The target is a DUF2089 domain-containing protein from Thermotogota.

Target sequence: MARIVSRCPVCDSHLIVTELSCPSCGTVIRGKFELEEFFRLTPEQINFLRIFIKSRGNLSEVQKELGISYPTARARLESIVRTLGYEAEEVSQEQKINEILEKLEKGEVSAEEALEQIRRLKEQ

Starting minibinder sequence: SGEREAIRIIESSGMPESARRNLVLLLMLVFVEGNGEEDEDEEESEDIALVIELLMERLRRHYPKYRRPLRRIFRIVDRVRS

The predicted pose of the binder on its target:
Amino acid sequence: MARIVSRCPVCDSHLIVTELSCPSCGTVIRGKFELEEFFRLTPEQINFLRIFIKSRGNLSEVQKELGISYPTARARLESIVRTLGYEAEEVSQEQKINEILEKLEKGEVSAEEALEQIRRLKEQ
Amino acid sequence: SGEREAIRIIESSGMPESARRNLVLLLMLVFVEGNGEEDEDEEESEDIALVIELLMERLRRHYPKYRRPLRRIFRIVDRVRS
């Protein structure tokens, strides 16, 4: 049995569930059901989360298991938290970075200007 | 070098200028800020890693038509960062 697909392969929109069936008794439940937020995670993010839970939240163990730096492991954990929507109290730094990246993408700032703006954020 | 290889992929892929600006910043963060600066502390490295991850996620989300060349560039980036 295949794993559930959470994103449309054409437009990348979040999918909903419209039908569930019981393999034991054949009951069918139809409706519009949201997938849990954990289905928003990529396969790589799910793998990270499994290791994180197995390590009982010890990020040093995760970095060693995956062969990545501690800052990279921390950044990947923060990306998971953001994707799940849990980051209300820590959103301001990432929002400021994303604002700079939006300006860069639109051509409103150069890569050099974006880097300088990012450096100024680190100093505050 | 990995930086030269990444640049060749960018130039050969036909990516729009918006993606190219993001990729130039990515390469600056990985190859300039990450290279051998002995007086940077660990907190600054953590902040740079956050920007790199946000930038890579943005590129994946906004440019799905370029998934293959982006994956090649990201492999180079991950190799350098490991």

All structures and outcomes here are computed predictions, untested by experiment.

## Variant 1: Met28 and Asp47

Binder Met28 rests against target Ala111, Glu112 and Leu115, and binder Asp47 against target Lys122. Does p.Met28Leu/p.Asp47Glu make a better or a worse binder?

Prediction: A better one, which becomes the parent, the design that further changes build on. Both positions keep their partners, and binder Leu25 gains target Ala114 and Ile118. That snugger fit may help, though neither change can be credited alone.

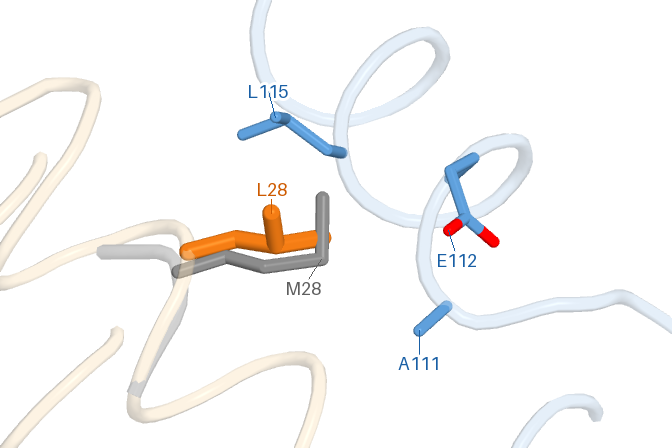
Binder p.Met28Leu, with the old side chain gray, the new one orange, and target Ala111, Glu112 and Leu115 blue. Throughout, dashed lines are the polar contacts of just the one model drawn; some don't hold up in repeat predictions, and the text doesn't count them.

## Variant 2: Arg21 and Leu54

Binder Arg21 hydrogen-bonds to the backbone of target Leu104 and Glu105, while binder Leu54 lies against target Glu94 and Ile97. Would p.Arg21Tyr/p.Leu54Ile strengthen predicted binding?

Prediction: No, it would weaken greatly, leaving no reliable pose. Tyrosine probably cannot reproduce arginine's hydrogen bonds, and isoleucine's different branching may also fit poorly.

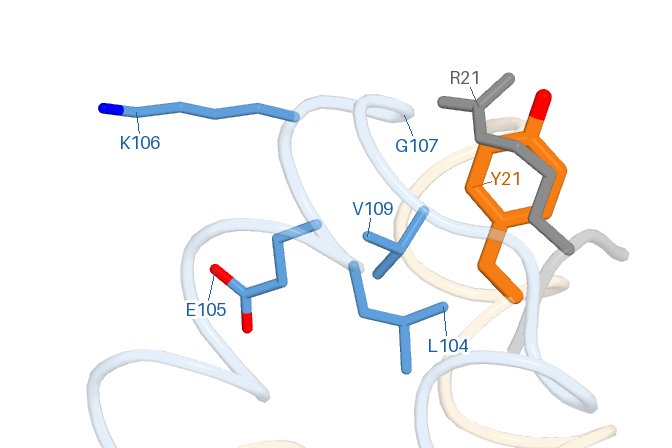
Binder p.Arg21Tyr beside target Leu104, Glu105 and Gly107.

## Variant 3: Leu29 and Tyr63

Binder Leu29 grazes target Leu115, and Tyr63, in a binder loop, hydrogen-bonds to target Glu105. Should we expect p.Leu29Trp/p.Tyr63His to bind less well than the parent?

Prediction: Yes, weaker binding is expected. The tryptophan reaches target Leu115 and Ile118, but the histidine has no stable partner, and binder Leu25, Glu47 and Val51 lose contacts. The losses seem to outweigh the gain.

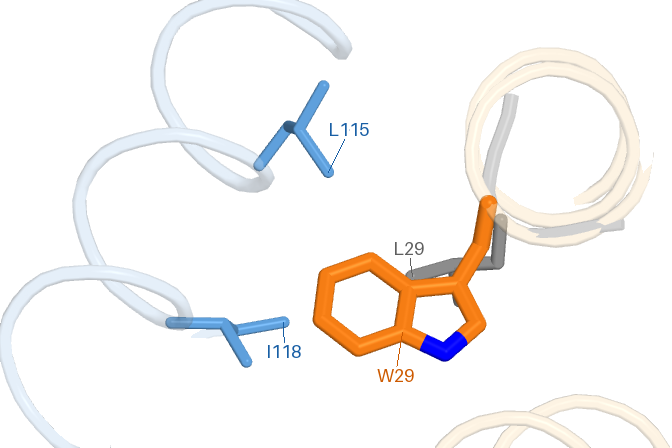
Binder p.Leu29Trp near target Leu115 and Ile118, with the parent overlaid on the new pose.

## Variant 4: Val24 and Leu25

On the binder's second helix, Val24 meets target Ala111, and Leu25 nestles among target Leu104, Ala114, Leu115 and Ile118. Is p.Val24Ala/p.Leu25Ile bad news for binding?

Prediction: Yes, very bad news, and no convincing complex emerges. Shrinking one side chain and reshaping its neighbour probably spoils the fit to this hydrophobic patch.

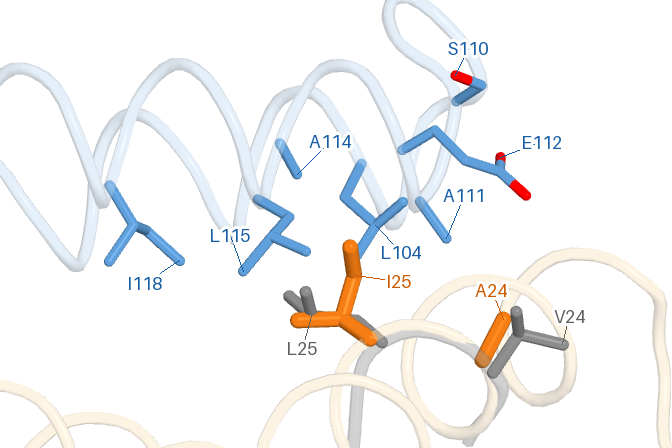
Binder p.Val24Ala/p.Leu25Ile, overlaid on the parent's pose, near target Leu104, Ala111, Leu115 and Ile118.

## Variant 5: Leu50 and Arg58

On the binder's third helix, Leu50 touches target Ile97, while Arg58 lies along target Leu101 and forms a salt bridge with Glu105. Is the binder better or worse with p.Leu50Glu/p.Arg58Val?

Prediction: Far worse, with its placement uncertain. Glutamate brings charge to a hydrophobic contact and valine cannot form a salt bridge, so either could be responsible.

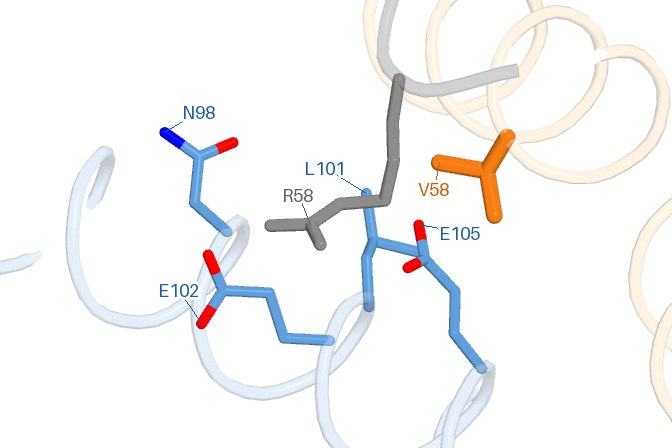
Binder p.Arg58Val beside target Leu101, Glu102 and Glu105.

## Variant 6: Leu28 and Asp41

Binder Leu28 contacts target Ala111, Glu112 and Leu115, while Asp41, in a binder loop, has no lasting target contact. Would p.Leu28Met/p.Asp41Gly strengthen modelled binding?

Prediction: Yes, it would, and this becomes the parent. The restored methionine has the same partners as leucine and the glycine gains none, so the contacts do not explain the improvement.

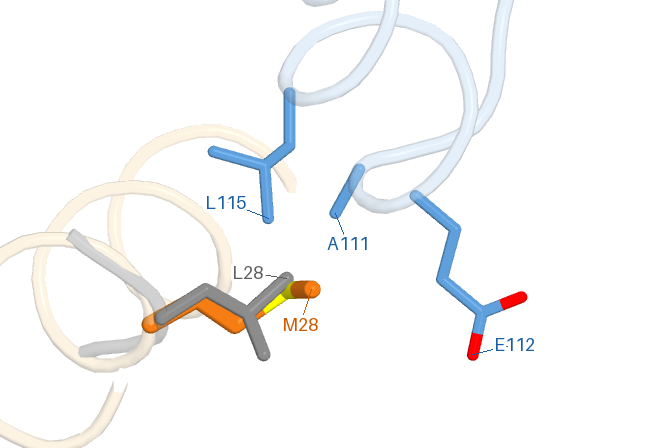
Binder p.Leu28Met beside target Ala111, Glu112 and Leu115.

## Variant 7: Arg58

Binder Arg58 still leans on target Leu101 and pairs with Glu105. Would we anticipate weaker binding from p.Arg58Met?

Prediction: Yes, much weaker binding is anticipated, with no dependable pose. Methionine offers a long nonpolar chain but no charge, which suggests that the salt bridge matters.

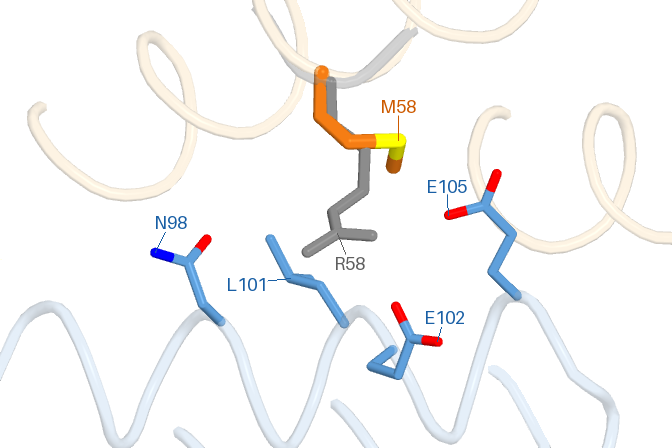
Binder p.Arg58Met, overlaid on the parent's pose, near target Leu101 and Glu105.

## Variant 8: Tyr63

Binder Tyr63 both presses against target Glu105 and hydrogen-bonds to it. Is p.Tyr63His on its own bad news?

Prediction: Yes, it is. Histidine only brushes target Glu105, probably because it is too short to stand in for tyrosine's hydroxyl. New contacts elsewhere, including a salt bridge from binder Glu46 to target Arg74, do not compensate.

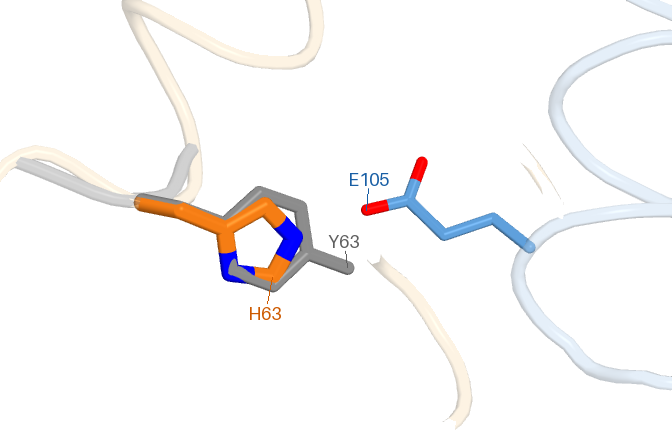
Binder p.Tyr63His near target Glu105, with the parent overlaid on the new pose.

## Variant 9: Val51 and Leu54

Binder Val51 touches target Ile97 and Ile118, and binder Leu54 touches target Glu94 and Ile97. Does p.Val51Ile/p.Leu54Ser improve the binder or worsen it?

Prediction: It worsens it sharply, and the pose becomes unreliable. Small, polar serine likely leaves target Ile97 less covered, though crowding from the added isoleucine could contribute.

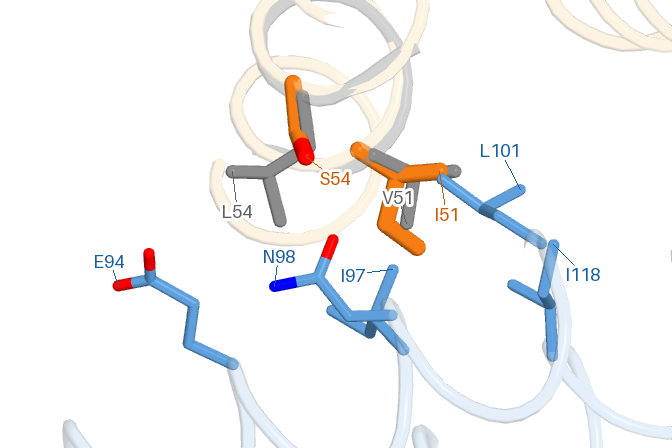
Binder p.Val51Ile/p.Leu54Ser, overlaid on the parent's pose, near target Glu94, Ile97 and Ile118.

## Variant 10: Arg21 and Leu29

Besides its hydrogen bonds to the target backbone, binder Arg21 touches target Leu104 and Gly107. Binder Leu29 skims target Leu115. Would predicted binding get stronger with p.Arg21Leu/p.Leu29Ser?

Prediction: No, it would get far weaker. The new leucine retains only its packing against target Leu104, while the serine still skims Leu115. The salt bridge from binder Glu33 to target Arg119 also disappears, along with some packing elsewhere. The lost hydrogen bonds are a plausible cause, but the serine may share the blame.

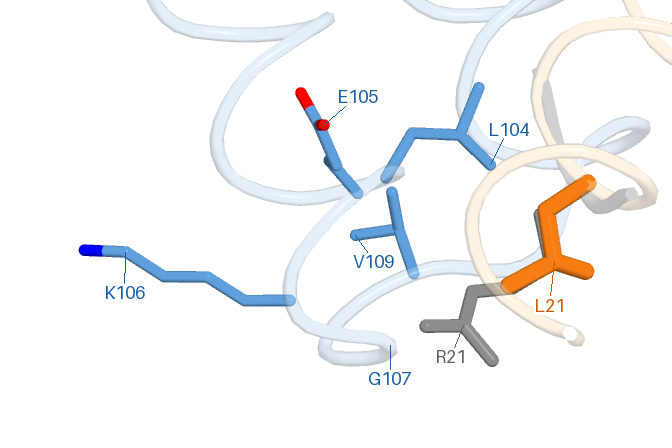
Binder p.Arg21Leu beside target Leu104, Glu105 and Gly107.

## Variant 11: Leu29

Binder Leu29 makes only glancing contact with target Leu115. Should p.Leu29Ile be expected to bind less well than the parent?

Prediction: No, comparable binding is expected, and the parent stays. Isoleucine makes the same faint contact, although binder Leu25 loses target Ile118. This peripheral position seems to tolerate a similar side chain.

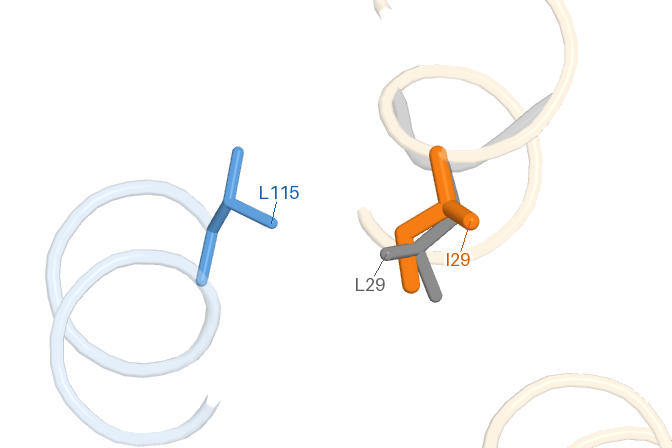
Binder p.Leu29Ile beside target Leu115.

## Variant 12: Glu47

Binder Glu47 sits against target Lys122. Does p.Glu47Arg spell trouble for binding?

Prediction: Yes, serious trouble, and the binder cannot be placed with confidence. Arginine would bring positive charge near target Lys122 and Arg119. Repulsion is a reasonable guess, since aspartate and glutamate are both accommodated here.

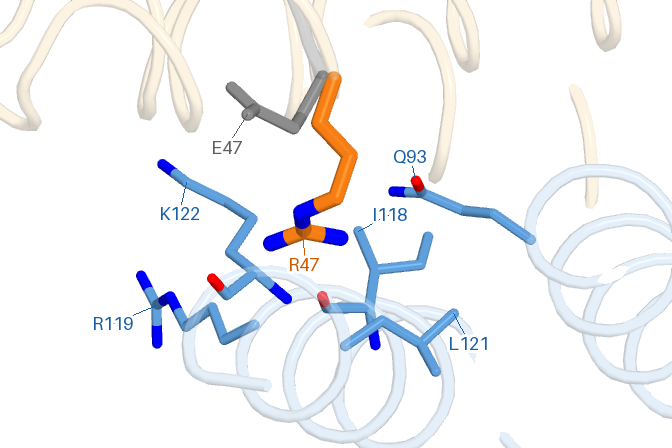
Binder p.Glu47Arg, overlaid on the parent's pose, near target Ile118, Arg119 and Lys122.

## Variant 13: Arg58 and Tyr63

Binder Arg58 and Tyr63 both hold target Glu105, by a salt bridge and a hydrogen bond respectively. Does p.Arg58Lys/p.Tyr63Asn give a better or a worse binder?

Prediction: A far worse one, without a credible pose. Lysine keeps the charge and asparagine can hydrogen-bond, but both are shorter than the residues they replace, so reach and geometry may matter too. Their effects cannot be separated here.

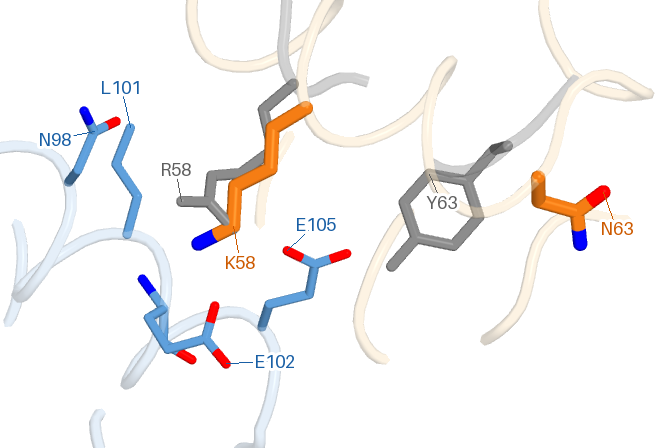
Binder p.Arg58Lys/p.Tyr63Asn, overlaid on the parent's pose, near target Leu101 and Glu105.

## Variant 14: Leu54

Binder Leu54 fits against Glu94 and Ile97 on a target helix. If the binder carried p.Leu54Phe, would modelled binding strengthen?

Prediction: No, it would drop steeply, with no trustworthy complex. Phenylalanine is hydrophobic too, but its ring may be too bulky. Alongside the paired changes to isoleucine and serine, this suggests a site suited to leucine's particular shape.

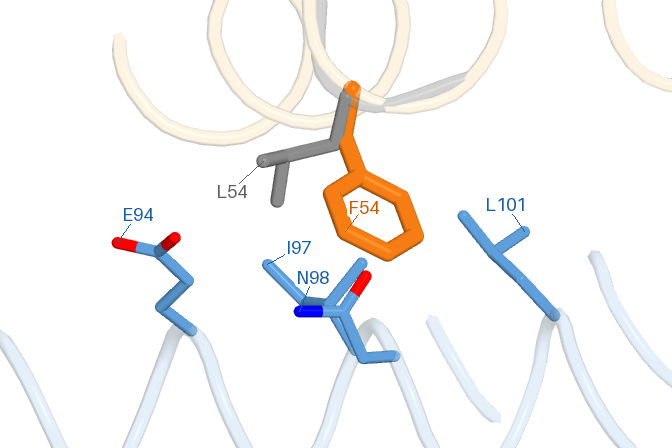
Binder p.Leu54Phe, overlaid on the parent's pose, near target Glu94, Ile97 and Leu101.

## Variant 15: Asn22

Asn22, on the binder's second helix, only just reaches target Leu101, Leu104 and Glu105. Would we expect p.Asn22Leu to bind less well than the parent?

Prediction: No, better binding is expected, and this becomes the parent. Leucine settles against target Leu104 and Glu105, probably burying nonpolar surface that the polar asparagine covers poorly.

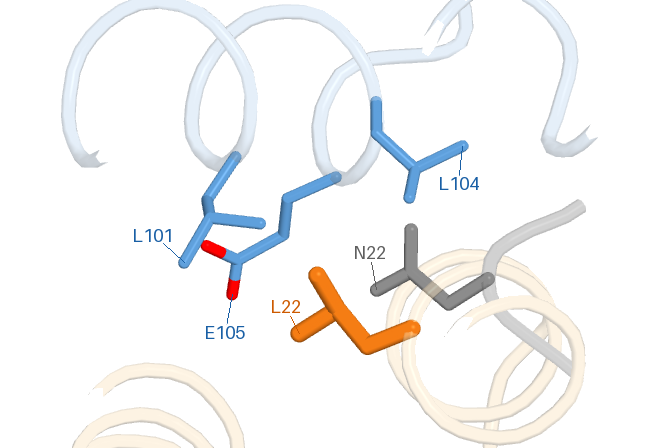
Binder p.Asn22Leu beside target Leu101, Leu104 and Glu105.

## Variant 16: Leu22 and Met28

Binder Leu22 rests on target Leu104 and Glu105, and binder Met28 on target Ala111, Glu112 and Leu115. Is p.Leu22Phe/p.Met28Tyr bad news for binding?

Prediction: Yes, it is. The phenylalanine adds target Leu101 and the tyrosine hydrogen-bonds to target Glu112, but binder Tyr63 loses its packing against target Glu105. The larger rings may nudge the interface out of its preferred fit, though the contacts alone do not settle this.

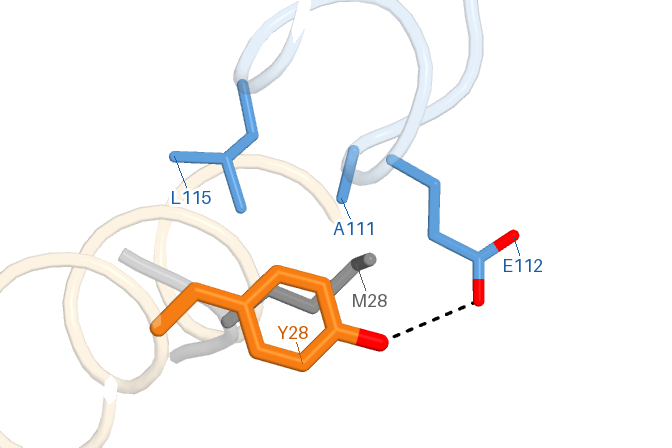
Binder p.Met28Tyr beside target Ala111, Glu112 and Leu115.

## What this target wants

The best design overall is variant 15, which carries p.Asn22Leu/p.Asp41Gly/p.Asp47Glu relative to the start. It is predicted to be a far better binder than the starting design, with a confidently modelled interface.

Final sequence: SGEREAIRIIESSGMPESARRLLVLLLMLVFVEGNGEEDEGEEESEEIALVIELLMERLRRHYPKYRRPLRRIFRIVDRVRS

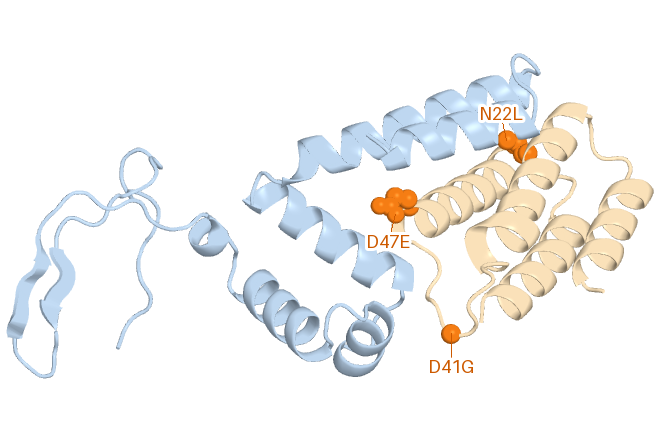
The final complex, with the target pale blue, the binder pale orange, and side chains that differ from the start as orange spheres.

The predictions favor aliphatic side chains and methionine across the target's hydrophobic helical surface. Binder Leu22, Val24, Leu25 and Met28 cover target Leu104, Ala111, Leu115 and Ile118, while binder Leu50, Val51, Leu54 and Leu55 cover target Ile97 and Leu101. Single changes give the clearest support for leucine at binder positions 22 and 54.

They also favor long polar side chains around target Glu105. Binder Arg58 supplies a salt bridge, His62 and Tyr63 add hydrogen bonds, and Arg21 holds the target backbone. Near target Arg119 and Lys122, acidic residues appear to suit the binder: its Glu33 forms a salt bridge, and its Glu47 is preferred to arginine, despite having no steady contact in the final model.

The changes to avoid, by these predictions, are removing the charge at binder position 58, shortening Tyr63, putting a ring at 54 and putting a positive charge at 47. Paired changes also caution against replacing binder Arg21, disturbing Val24 and Leu25, or placing rings at both 22 and 28, where extra contacts come with weaker predicted binding.